The starting design is an antibody Fv set against a DUF4926 domain-containing protein.

Target: MQTKFKRGQKVKLLVNPDPEYIEYHEEVSDNPSEIKEIKKGSIGEINIILPNGQYHVEFHDKDGNAIAYVPMAEESLEAAE

Starting design: VH: EVQLVQSGPELKKPGASVKVSCKASGYSFTNMFINWVRQAPGQGLEWMGWIYTLLDIPTYADDFKGRFVFSLDTSVSTAYLQISSLKAEDTAVYYCERLGWGDNWGQGTLVTVSS VL: DIQVTQSPSSLSASVGDRVTITCITSTDVEDYYNWYQQKPGKVPKLLISGKNGFTPGVPSRFSGSGSGTDFTLTISSLQPEDVATYYCLQWNDSADTFGQGTKVEIK

The two are predicted to dock like this:
Amino acid sequence: MQTKFKRGQKVKLLVNPDPEYIEYHEEVSDNPSEIKEIKKGSIGEINIILPNGQYHVEFHDKDGNAIAYVPMAEESLEAAE
Amino acid sequence: EVQLVQSGPELKKPGASVKVSCKASGYSFTNMFINWVRQAPGQGLEWMGWIYTLLDIPTYADDFKGRFVFSLDTSVSTAYLQISSLKAEDTAVYYCERLGWGDNWGQGTLVTVSS
Amino acid sequence: DIQVTQSPSSLSASVGDRVTITCITSTDVEDYYNWYQQKPGKVPKLLISGKNGFTPGVPSRFSGSGSGTDFTLTISSLQPEDVATYYCLQWNDSADTFGQGTKVEIK
């Protein structure tokens, strides 16, 4: 399957993700009020291209720490670089 | 505390089947990956593949396409490896590993195949 | 699948020595590589990821360098507890590949 984005590519969310599918880091889950909200316009990085053509997207806080994974459809993403 | 607890050792004859379990606890099981890694006695590590736990989507290394099947029961946070038509060369320790936040390995399951 | 060649296959060094283990991949894997330590009778343990950095609790004498096709694990001052087999892993493709391992011993 040919895909639009590659691993490591920066992408921007075109829609708010479904909160049910956001997987927060264990430490982040313990203190959610300090977490940057993941929403339309948020910048993430392609972590894994899934066999169904969706993307496992990784998000970071302002210090560069990984805070969440979110599965996203290709049409819900655009290149951010 | 994240833990992956695997089922106990198995002694099998050639041609039989085996199903190894890997029960996860201490984290949200969905939206992560479970790796399966083989280590034959005295040998190095072999990556067998992974399964994406949110969508139950397996990916297999080339040498493990066929007799090796990954599956899930998300209601009990458990991943499974099934090996059919067992051969003597399948004798190995089989590990599950959580790929995601940090590095967590199961204790390994020895499968011994001998006549 | 991407080929990974790890060298040396074994080495013996004195306590305090600098030890270097190298992996070479058949294609560019960028920084998508890991180094694992497996002590005798134990499960493997992730030490270093080129992408994600050090595992918490890994001693500072362990370092990783390189990107693309050549990667190096260095132990700046070998200690007795570092006796283990070390593996590199590339994970830049849909299928991961381990190196064949490097057995490290104290002479």
């Amino acid at each position: 399957m040919q895909t639009k984005f590659k691993r490591g590519q920066k992408v921007k969310l075109l829609v708010n993700p479904d909160p049910e599918y956001i997987e927060y880091h264990e430490e982040v889950s313990d203190n959610p009020s300090e977490i940057k909200e993941i929403k339309k316009g948020s910048i993430g990085e392609i972590n894994i291209i899934l066999p169904n053509g969706q993307y496992h997207v990784e998000f970071h806080d302002k210090d560069g720490n990984a805070i969440a994974y979110v599965p996203m459809a290709e049409e819900s993403l655009e290149a951010a670089e | 505390e994240v833990q992956l607890v695997q089922s106990g050792p198995e002694l099998k004859k050639p041609g039989a089947s085996v199903k190894v379990s890997c029960k996860a606890s201490g984290y949200s099981f969905t939206n992560m990956f479970i790796n399966w890694v083989r280590q034959a006695p005295g040998q190095g590590l072999e990556w067998m593949g992974w399964i994406y736990t949110l969508l139950d989507i397996p990916t297999y290394a080339d040498d493990f396409k066929g007799r090796f099947v990954f599956s899930l029961d998300t209601s009990v946070s458990t991943a499974y490896l099934q090996i059919s038509s067992l051969k003597a060369e399948d004798t190995a320790v089989y590990y599950c590993e959580r790929l995601g936040w940090g590095d967590n390995w199961g204790q390994g399951t020895l499968v011994t195949v001998s006549s | 699948d991407i080929q990974v060649t790890q060298s040396p296959s074994s080495l013996s060094a004195s306590v305090g020595d600098r030890v270097t283990i190298t992996c070479i991949t058949s294609t560019d894997v960028e920084d998508y590589y890991n180094w694992y330590q497996q002590k005798p009778g134990k499960v493997p343990k992730l030490l270093i990821s080129g992408k994600n950095g050090f595992t918490p609790g890994v001693p500072s004498r362990f370092s990783g360098s390189g990107s693309g096709t050549d990667f190096t694990l260095t132990i700046s001052s070998l200690q007795p507890e570092d006796v283990a087999t070390y593996y590199c892993l590339q994970w830049n493709d849909s299928a991961d590949t381990f190196g064949q391992g490097t057995k490290v011993e104290i002479k």

Numbering is sequential along each chain. All structures, and all verdicts on whether binding rises, falls or holds, are computed rather than measured.

Heavy-chain Phe33 and Tyr52 rest on the target's Leu50 and His56, while heavy-chain Trp101 lies between its loop around Tyr24 and its strand around Tyr69. Salt bridges join heavy-chain Arg98 to target Glu26 and light-chain Lys51 to target Glu45. This design is the first incumbent, the best so far, on which each step builds.

## Step 1: CDR-H2

Heavy-chain Tyr52 touches target Leu50 and His56, and heavy-chain Ile57 touches Pro51 and Asn52. What do Y52M and I57Y do?

Result: The pair is expected to hurt. No reliable pose emerges, so any role for the lost ring at 52 is conjecture.

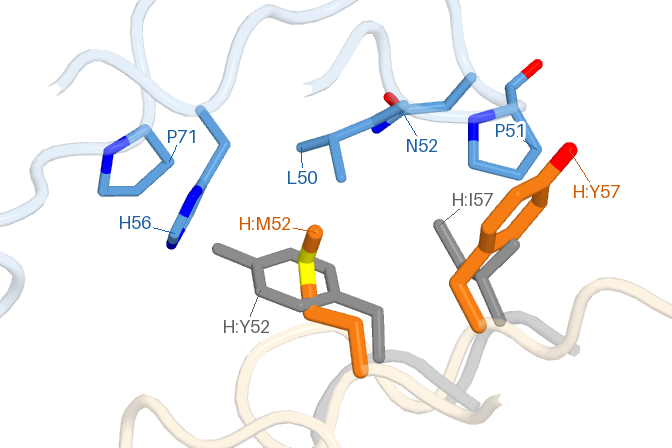
Heavy-chain Y52M and I57Y overlaid on the earlier pose near target Leu50, Pro51 and His56, with old side chains gray, new ones orange and target residues blue. Dashes in these pictures mark polar contacts in a single prediction; the text counts only contacts that most of the models share.

## Step 2: Two aromatics

Heavy-chain Trp101 spans target Tyr24 to Glu26 and Ala66 to Tyr69. What if W101L joins heavy-chain Y52F, beside Leu50?

Result: Affinity is expected to fall. The placement is uncertain, and neither substitution can be singled out.

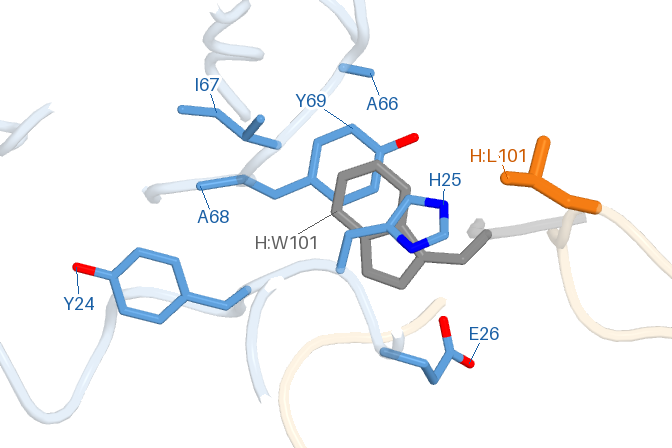
Heavy-chain W101L overlaid on the earlier pose near target Tyr24 and Tyr69.

## Step 3: Larger rings

Heavy-chain Ser28 hydrogen-bonds to target Glu23. How does S28H fare with heavy-chain Y52W, over Leu50 and His56?

Result: The combination is computed to be unfavorable. Crowding is possible, but there is no trustworthy pose to show it.

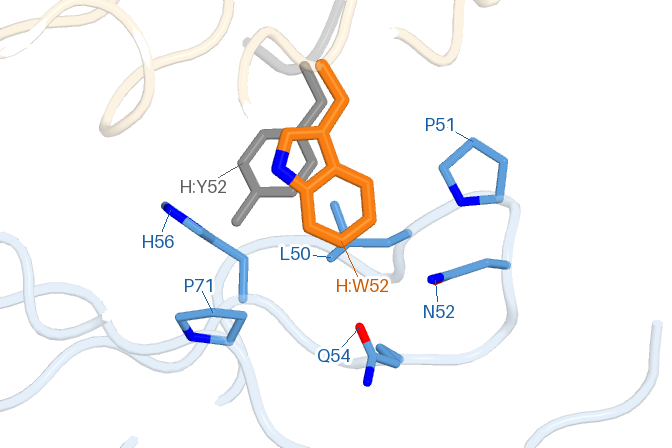
Heavy-chain Y52W overlaid on the earlier pose near target Leu50 and His56.

## Step 4: CDR-H1 and CDR-H3

Heavy-chain Asn31 hydrogen-bonds to target His56 and the backbones of Tyr21 and Tyr69. What follows from N31W with heavy-chain W101F, beside Tyr24?

Result: The modelled interaction gets weaker, with no dependable pose. Losing the small, hydrogen-bonding amide may be costly.

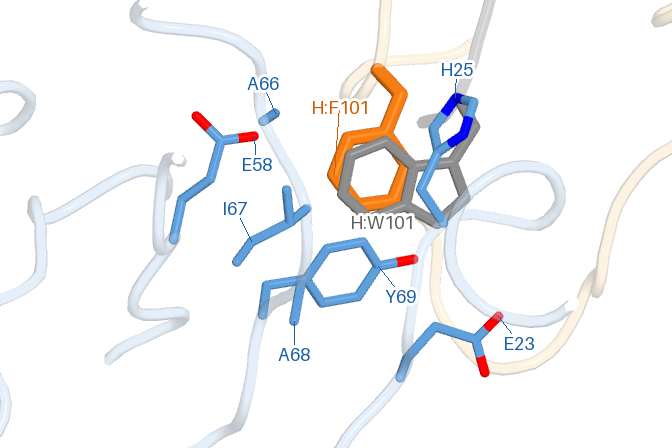
Heavy-chain W101F near target His25 and Tyr69.

## Step 5: Two tryptophans

Light-chain Trp91 lies against target Arg7 and bonds to it through the backbone. What about light-chain W91D alongside heavy-chain W101F?

Result: This pair is expected to help and becomes the incumbent. Phe101 keeps most of the tryptophan's contacts, trading target Glu26 for Glu23. Asp91 retains the backbone bond and brings negative charge near Arg7, a plausible benefit, though the credit cannot be divided.

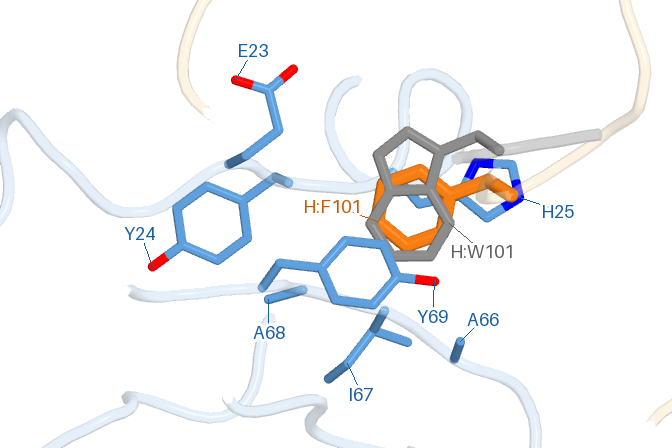
Heavy-chain W101F near target Glu23, Tyr24 and Tyr69.

## Step 6: Alanine and glutamate

Heavy-chain Ser28 still bonds to target Glu23, and heavy-chain Leu55 touches Asn52. How do S28A and L55E compare?

Result: They are expected to reduce affinity. Another acid may suit this acidic target poorly, but the pose is too doubtful to tell.

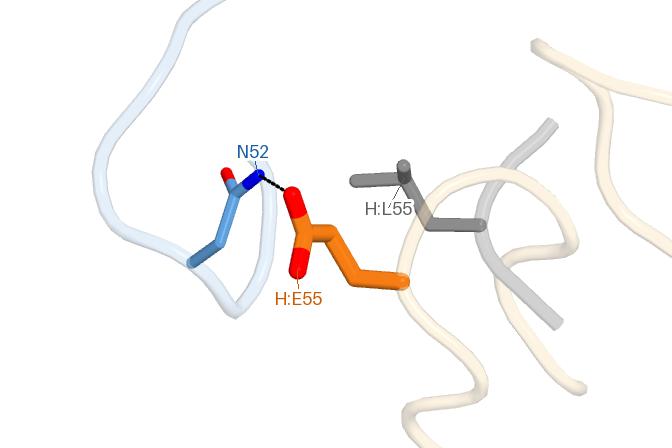
Heavy-chain L55E near target Asn52.

## Step 7: Leucine and phenylalanine

Heavy-chain Trp50 rests on target Ile48. What happens with W50F plus heavy-chain S28L, which removes the hydroxyl facing Glu23?

Result: The change is computed to be unfavorable, and without a credible pose the cause stays open.

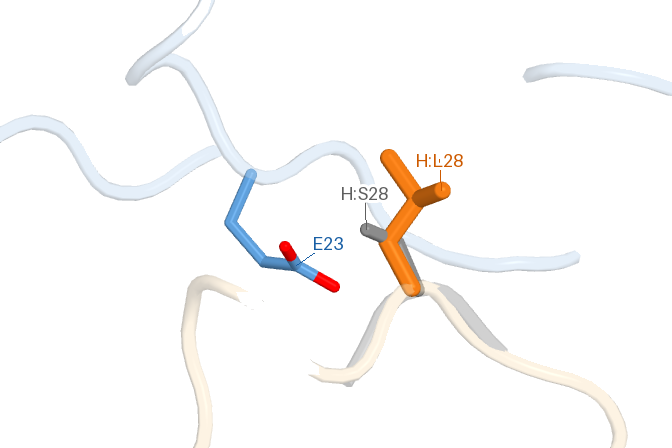
Heavy-chain S28L overlaid on the earlier pose near target Glu23.

## Step 8: Both CDR1 loops

Light-chain Asp31 has no lasting target contact. What does D31R do with heavy-chain S28I, again beside Glu23?

Result: The modelled interaction gets much stronger, and both substitutions enter the incumbent. Arg31 forms a salt bridge with target Glu45, while Ile28 makes no consistent contact. Heavy-chain Asn31 switches from the backbone of target Tyr21 to that of Tyr24, and the heavy-chain Met32 backbone bonds to Glu23. The charge reversal is the likeliest explanation, although it is not tested alone.

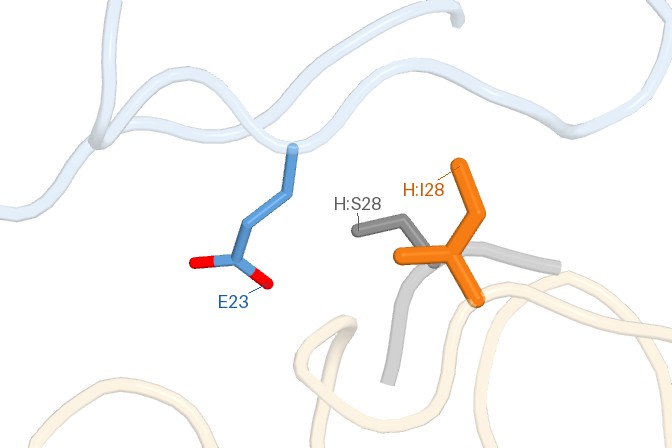
Heavy-chain S28I near target Glu23.

## Step 9: Both CDR2 loops

Heavy-chain Tyr52 now hydrogen-bonds to target Glu23, and light-chain Lys51 engages Asn47 and Glu58. What comes of heavy-chain Y52F with light-chain K51Y?

Result: Together they are expected to hurt badly. The binder shifts, Phe52 lies on target Leu50, Pro51 and Asn52, and Tyr51 only grazes the surface. Losing both the hydrogen bonds and the salt bridge probably explains the drop.

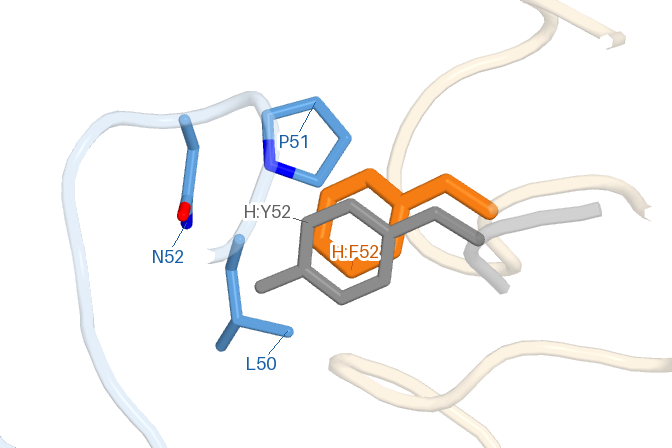
Heavy-chain Y52F near target Leu50, Pro51 and Asn52, with the old binder overlaid on the new pose.

## Step 10: Added bulk

Heavy-chain Leu54 contacts target Tyr21, Glu23 and Pro71, while light-chain Asp91 bonds to Arg7. What if they grow, through L54W and D91E?

Result: Affinity is expected to drop sharply. Glu91 keeps the backbone bond, but the pose moves and Trp54 reaches only Tyr21, suggesting that the indole fits poorly.

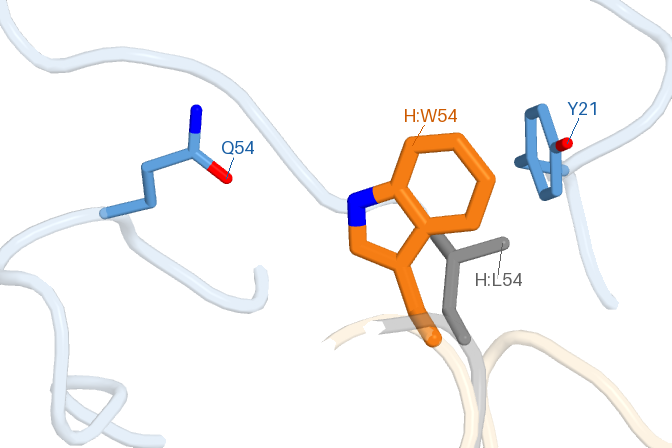
Heavy-chain L54W near target Tyr21 and Gln54, with the old binder overlaid on the new pose.

## Step 11: Charged side chains

Heavy-chain Thr30 just brushes target Glu23. How does T30K fare with light-chain D91E, beside Arg7?

Result: The modelled interaction weakens. Lys30 gains a salt bridge to target Glu20 and touches Tyr21, and Glu91 keeps its backbone bond. However, heavy-chain Asn31 and Met32 lose their bonds to Tyr24 and Glu23, which may outweigh the new bridge.

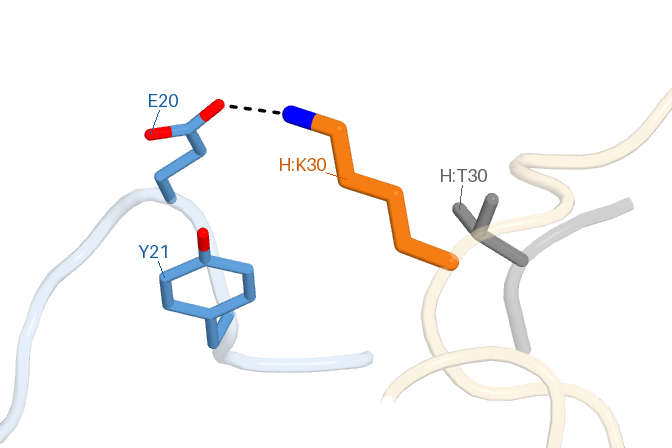
Heavy-chain T30K near target Glu20 and Tyr21.

## Step 12: Two phenylalanines

Heavy-chain Phe33 covers target Ile48, Leu50 and His56, and heavy-chain Phe101 meets Tyr24, His25, Ile67 and Tyr69. What do F33M and F101W bring?

Result: They are computed to be strongly unfavorable. Trp101 adds target Ala66 and Ala68, but Met33 holds only Ile48. Uncovering Leu50 and His56 is a likely cost.

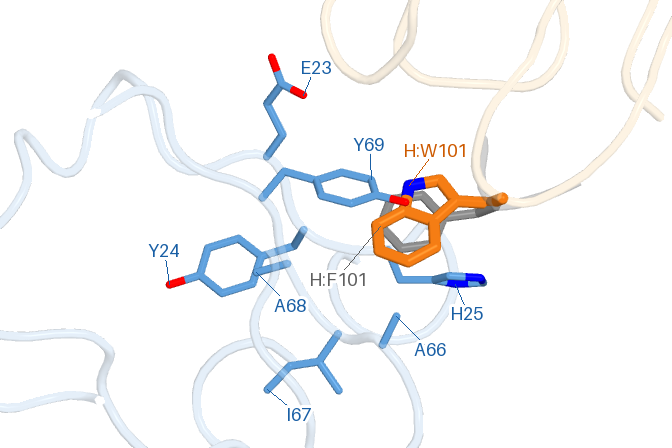
Heavy-chain F101W near target Tyr24, Ala66 and Tyr69.

## Step 13: Same charges

Light-chain Arg31 and Asp93 form salt bridges with target Glu45 and Arg7, respectively. What is the effect of R31K and D93E?

Result: The pair is expected to reduce affinity. Lys31 loses steady contact, and Glu93 touches Arg7 without a salt bridge. Reach and geometry seem to matter as well as charge.

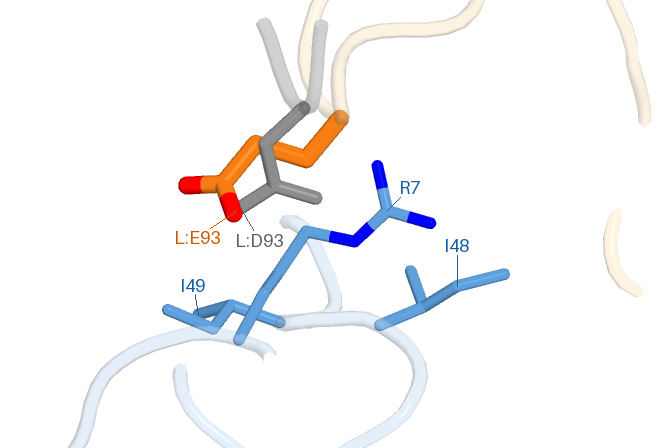
Light-chain D93E near target Arg7.

## Step 14: Hydroxyl groups

Heavy-chain Leu55 now lies on target Tyr21 and Pro71, and heavy-chain Ile57 on Pro51 and Asn52. What about L55Y with I57S?

Result: The modelled interaction gets far weaker. Tyr55 moves to target Asn52 and hydrogen-bonds to Gln54, while Ser57 keeps only Pro51. The new bond apparently cannot repay the lost nonpolar packing and CDR-H1 hydrogen bonds.

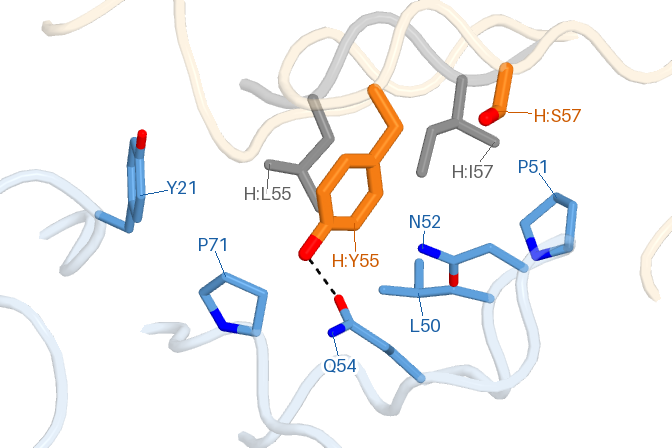
Heavy-chain L55Y and I57S near target Pro51, Asn52 and Gln54.

## Step 15: Close relatives

Light-chain Tyr32 rests against target Arg7. How does Y32F do with heavy-chain I57L, over Pro51 and Asn52?

Result: These substitutions are expected to enhance affinity and join the incumbent. Both residues keep their partners, and heavy-chain Trp50 moves from target Pro51 to Ile48. A better fit is possible, but the contacts do not clearly explain the gain.

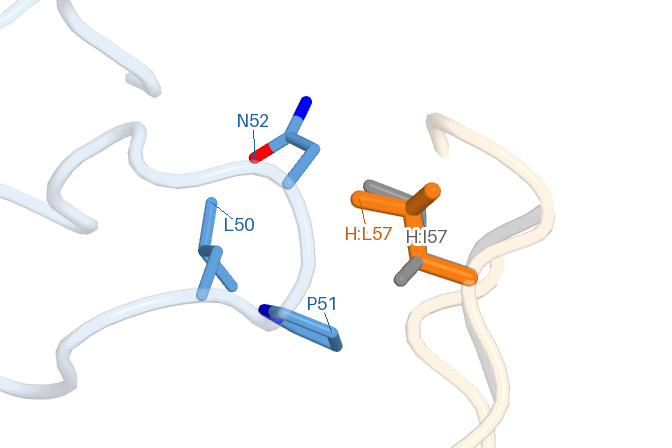
Heavy-chain I57L near target Pro51 and Asn52.

## Step 16: Glycine and tyrosine

Heavy-chain Met32 touches target His56 and Tyr69 and bonds to Glu23; light-chain Asp96 has no stable contact. What follows from heavy-chain M32G and light-chain D96Y?

Result: The change is computed to be highly unfavorable. The pose shifts, Gly32 hardly reaches His56, and Tyr96 finds no steady partner. Glycine probably removes packing and loosens the loop.

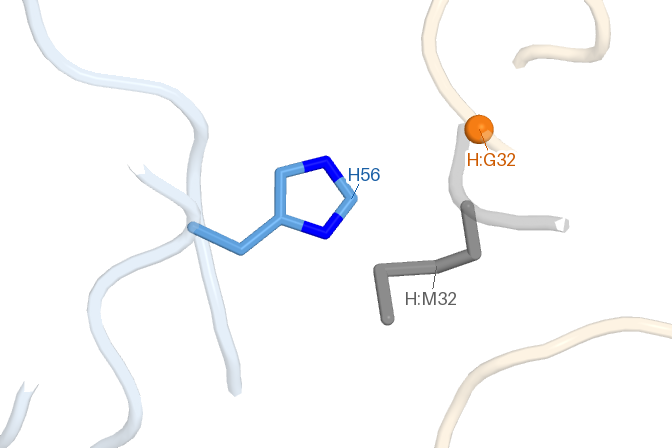
Heavy-chain M32G near target His56, with the old binder overlaid on the new pose.

## Step 17: Smaller side chains

Heavy-chain Leu54 sits by target Tyr21 and Pro71, and heavy-chain Phe101 by Tyr24 and Tyr69. What do L54G and F101L do?

Result: They are expected to hurt greatly. In a shifted pose, Gly54 loses its contacts, while Leu101 spreads to target Glu58, Ala66 and Ala68. Wider contact there seemingly cannot offset the emptied site at 54 or the missing ring.

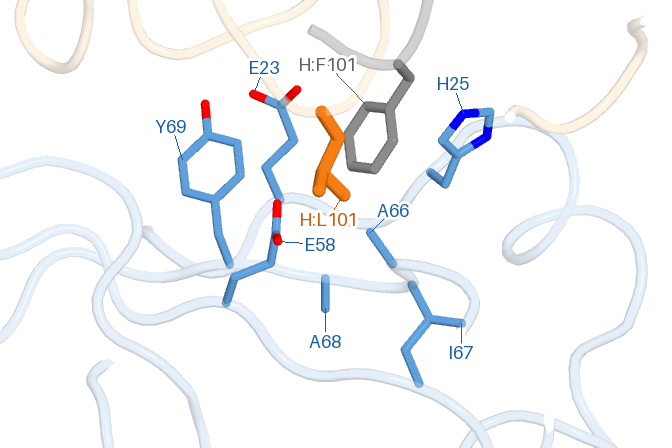
Heavy-chain F101L near target Glu58, Ala66 and Tyr69.

## What the target wants

The best design is the incumbent from step 15, carrying heavy-chain S28I, I57L and W101F with light-chain D31R, Y32F and W91D. Its interface is confidently modelled, and its predicted binding is far stronger than at the start.

Final design: VH: EVQLVQSGPELKKPGASVKVSCKASGYIFTNMFINWVRQAPGQGLEWMGWIYTLLDLPTYADDFKGRFVFSLDTSVSTAYLQISSLKAEDTAVYYCERLGFGDNWGQGTLVTVSS VL: DIQVTQSPSSLSASVGDRVTITCITSTDVERFYNWYQQKPGKVPKLLISGKNGFTPGVPSRFSGSGSGTDFTLTISSLQPEDVATYYCLQDNDSADTFGQGTKVEIK

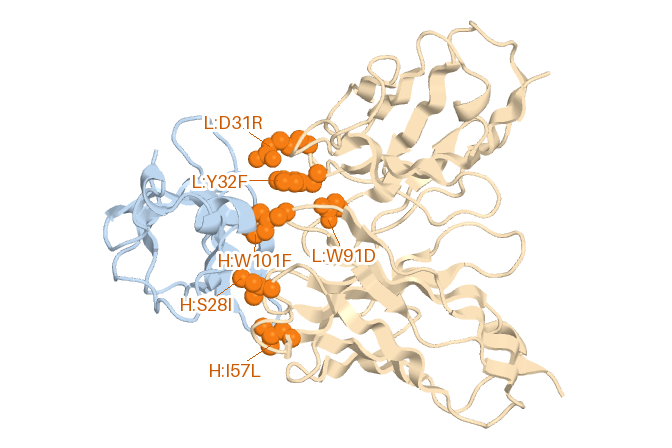
The final complex, with the target pale blue, the binder pale orange and side chains that differ from the start as orange spheres.

Since substitutions come in pairs, individual preferences are inferences. On the heavy chain, the predictions favor aromatics at the center: Phe33 over target Ile48, Leu50 and His56, Tyr52 offering a hydroxyl to Glu23, and Phe101 between Tyr24 and Tyr69. Leucines at heavy-chain 54, 55 and 57 suit the surfaces around target Pro71 and Pro51. Heavy-chain Asn31 and Met32 supply hydrogen bonds to the target's Tyr24 backbone and Glu23.

Around this core, the predictions favor well-placed charges: heavy-chain Arg98 for target Glu26, light-chain Arg31 for Glu45, light-chain Lys51 for Glu58, and light-chain aspartates at 91 and 93 near Arg7. They disfavor replacing heavy-chain Tyr52, putting glycine at packing positions, enlarging the CDR-H2 leucines, and gaining a contact at the expense of the CDR-H1 hydrogen bonds.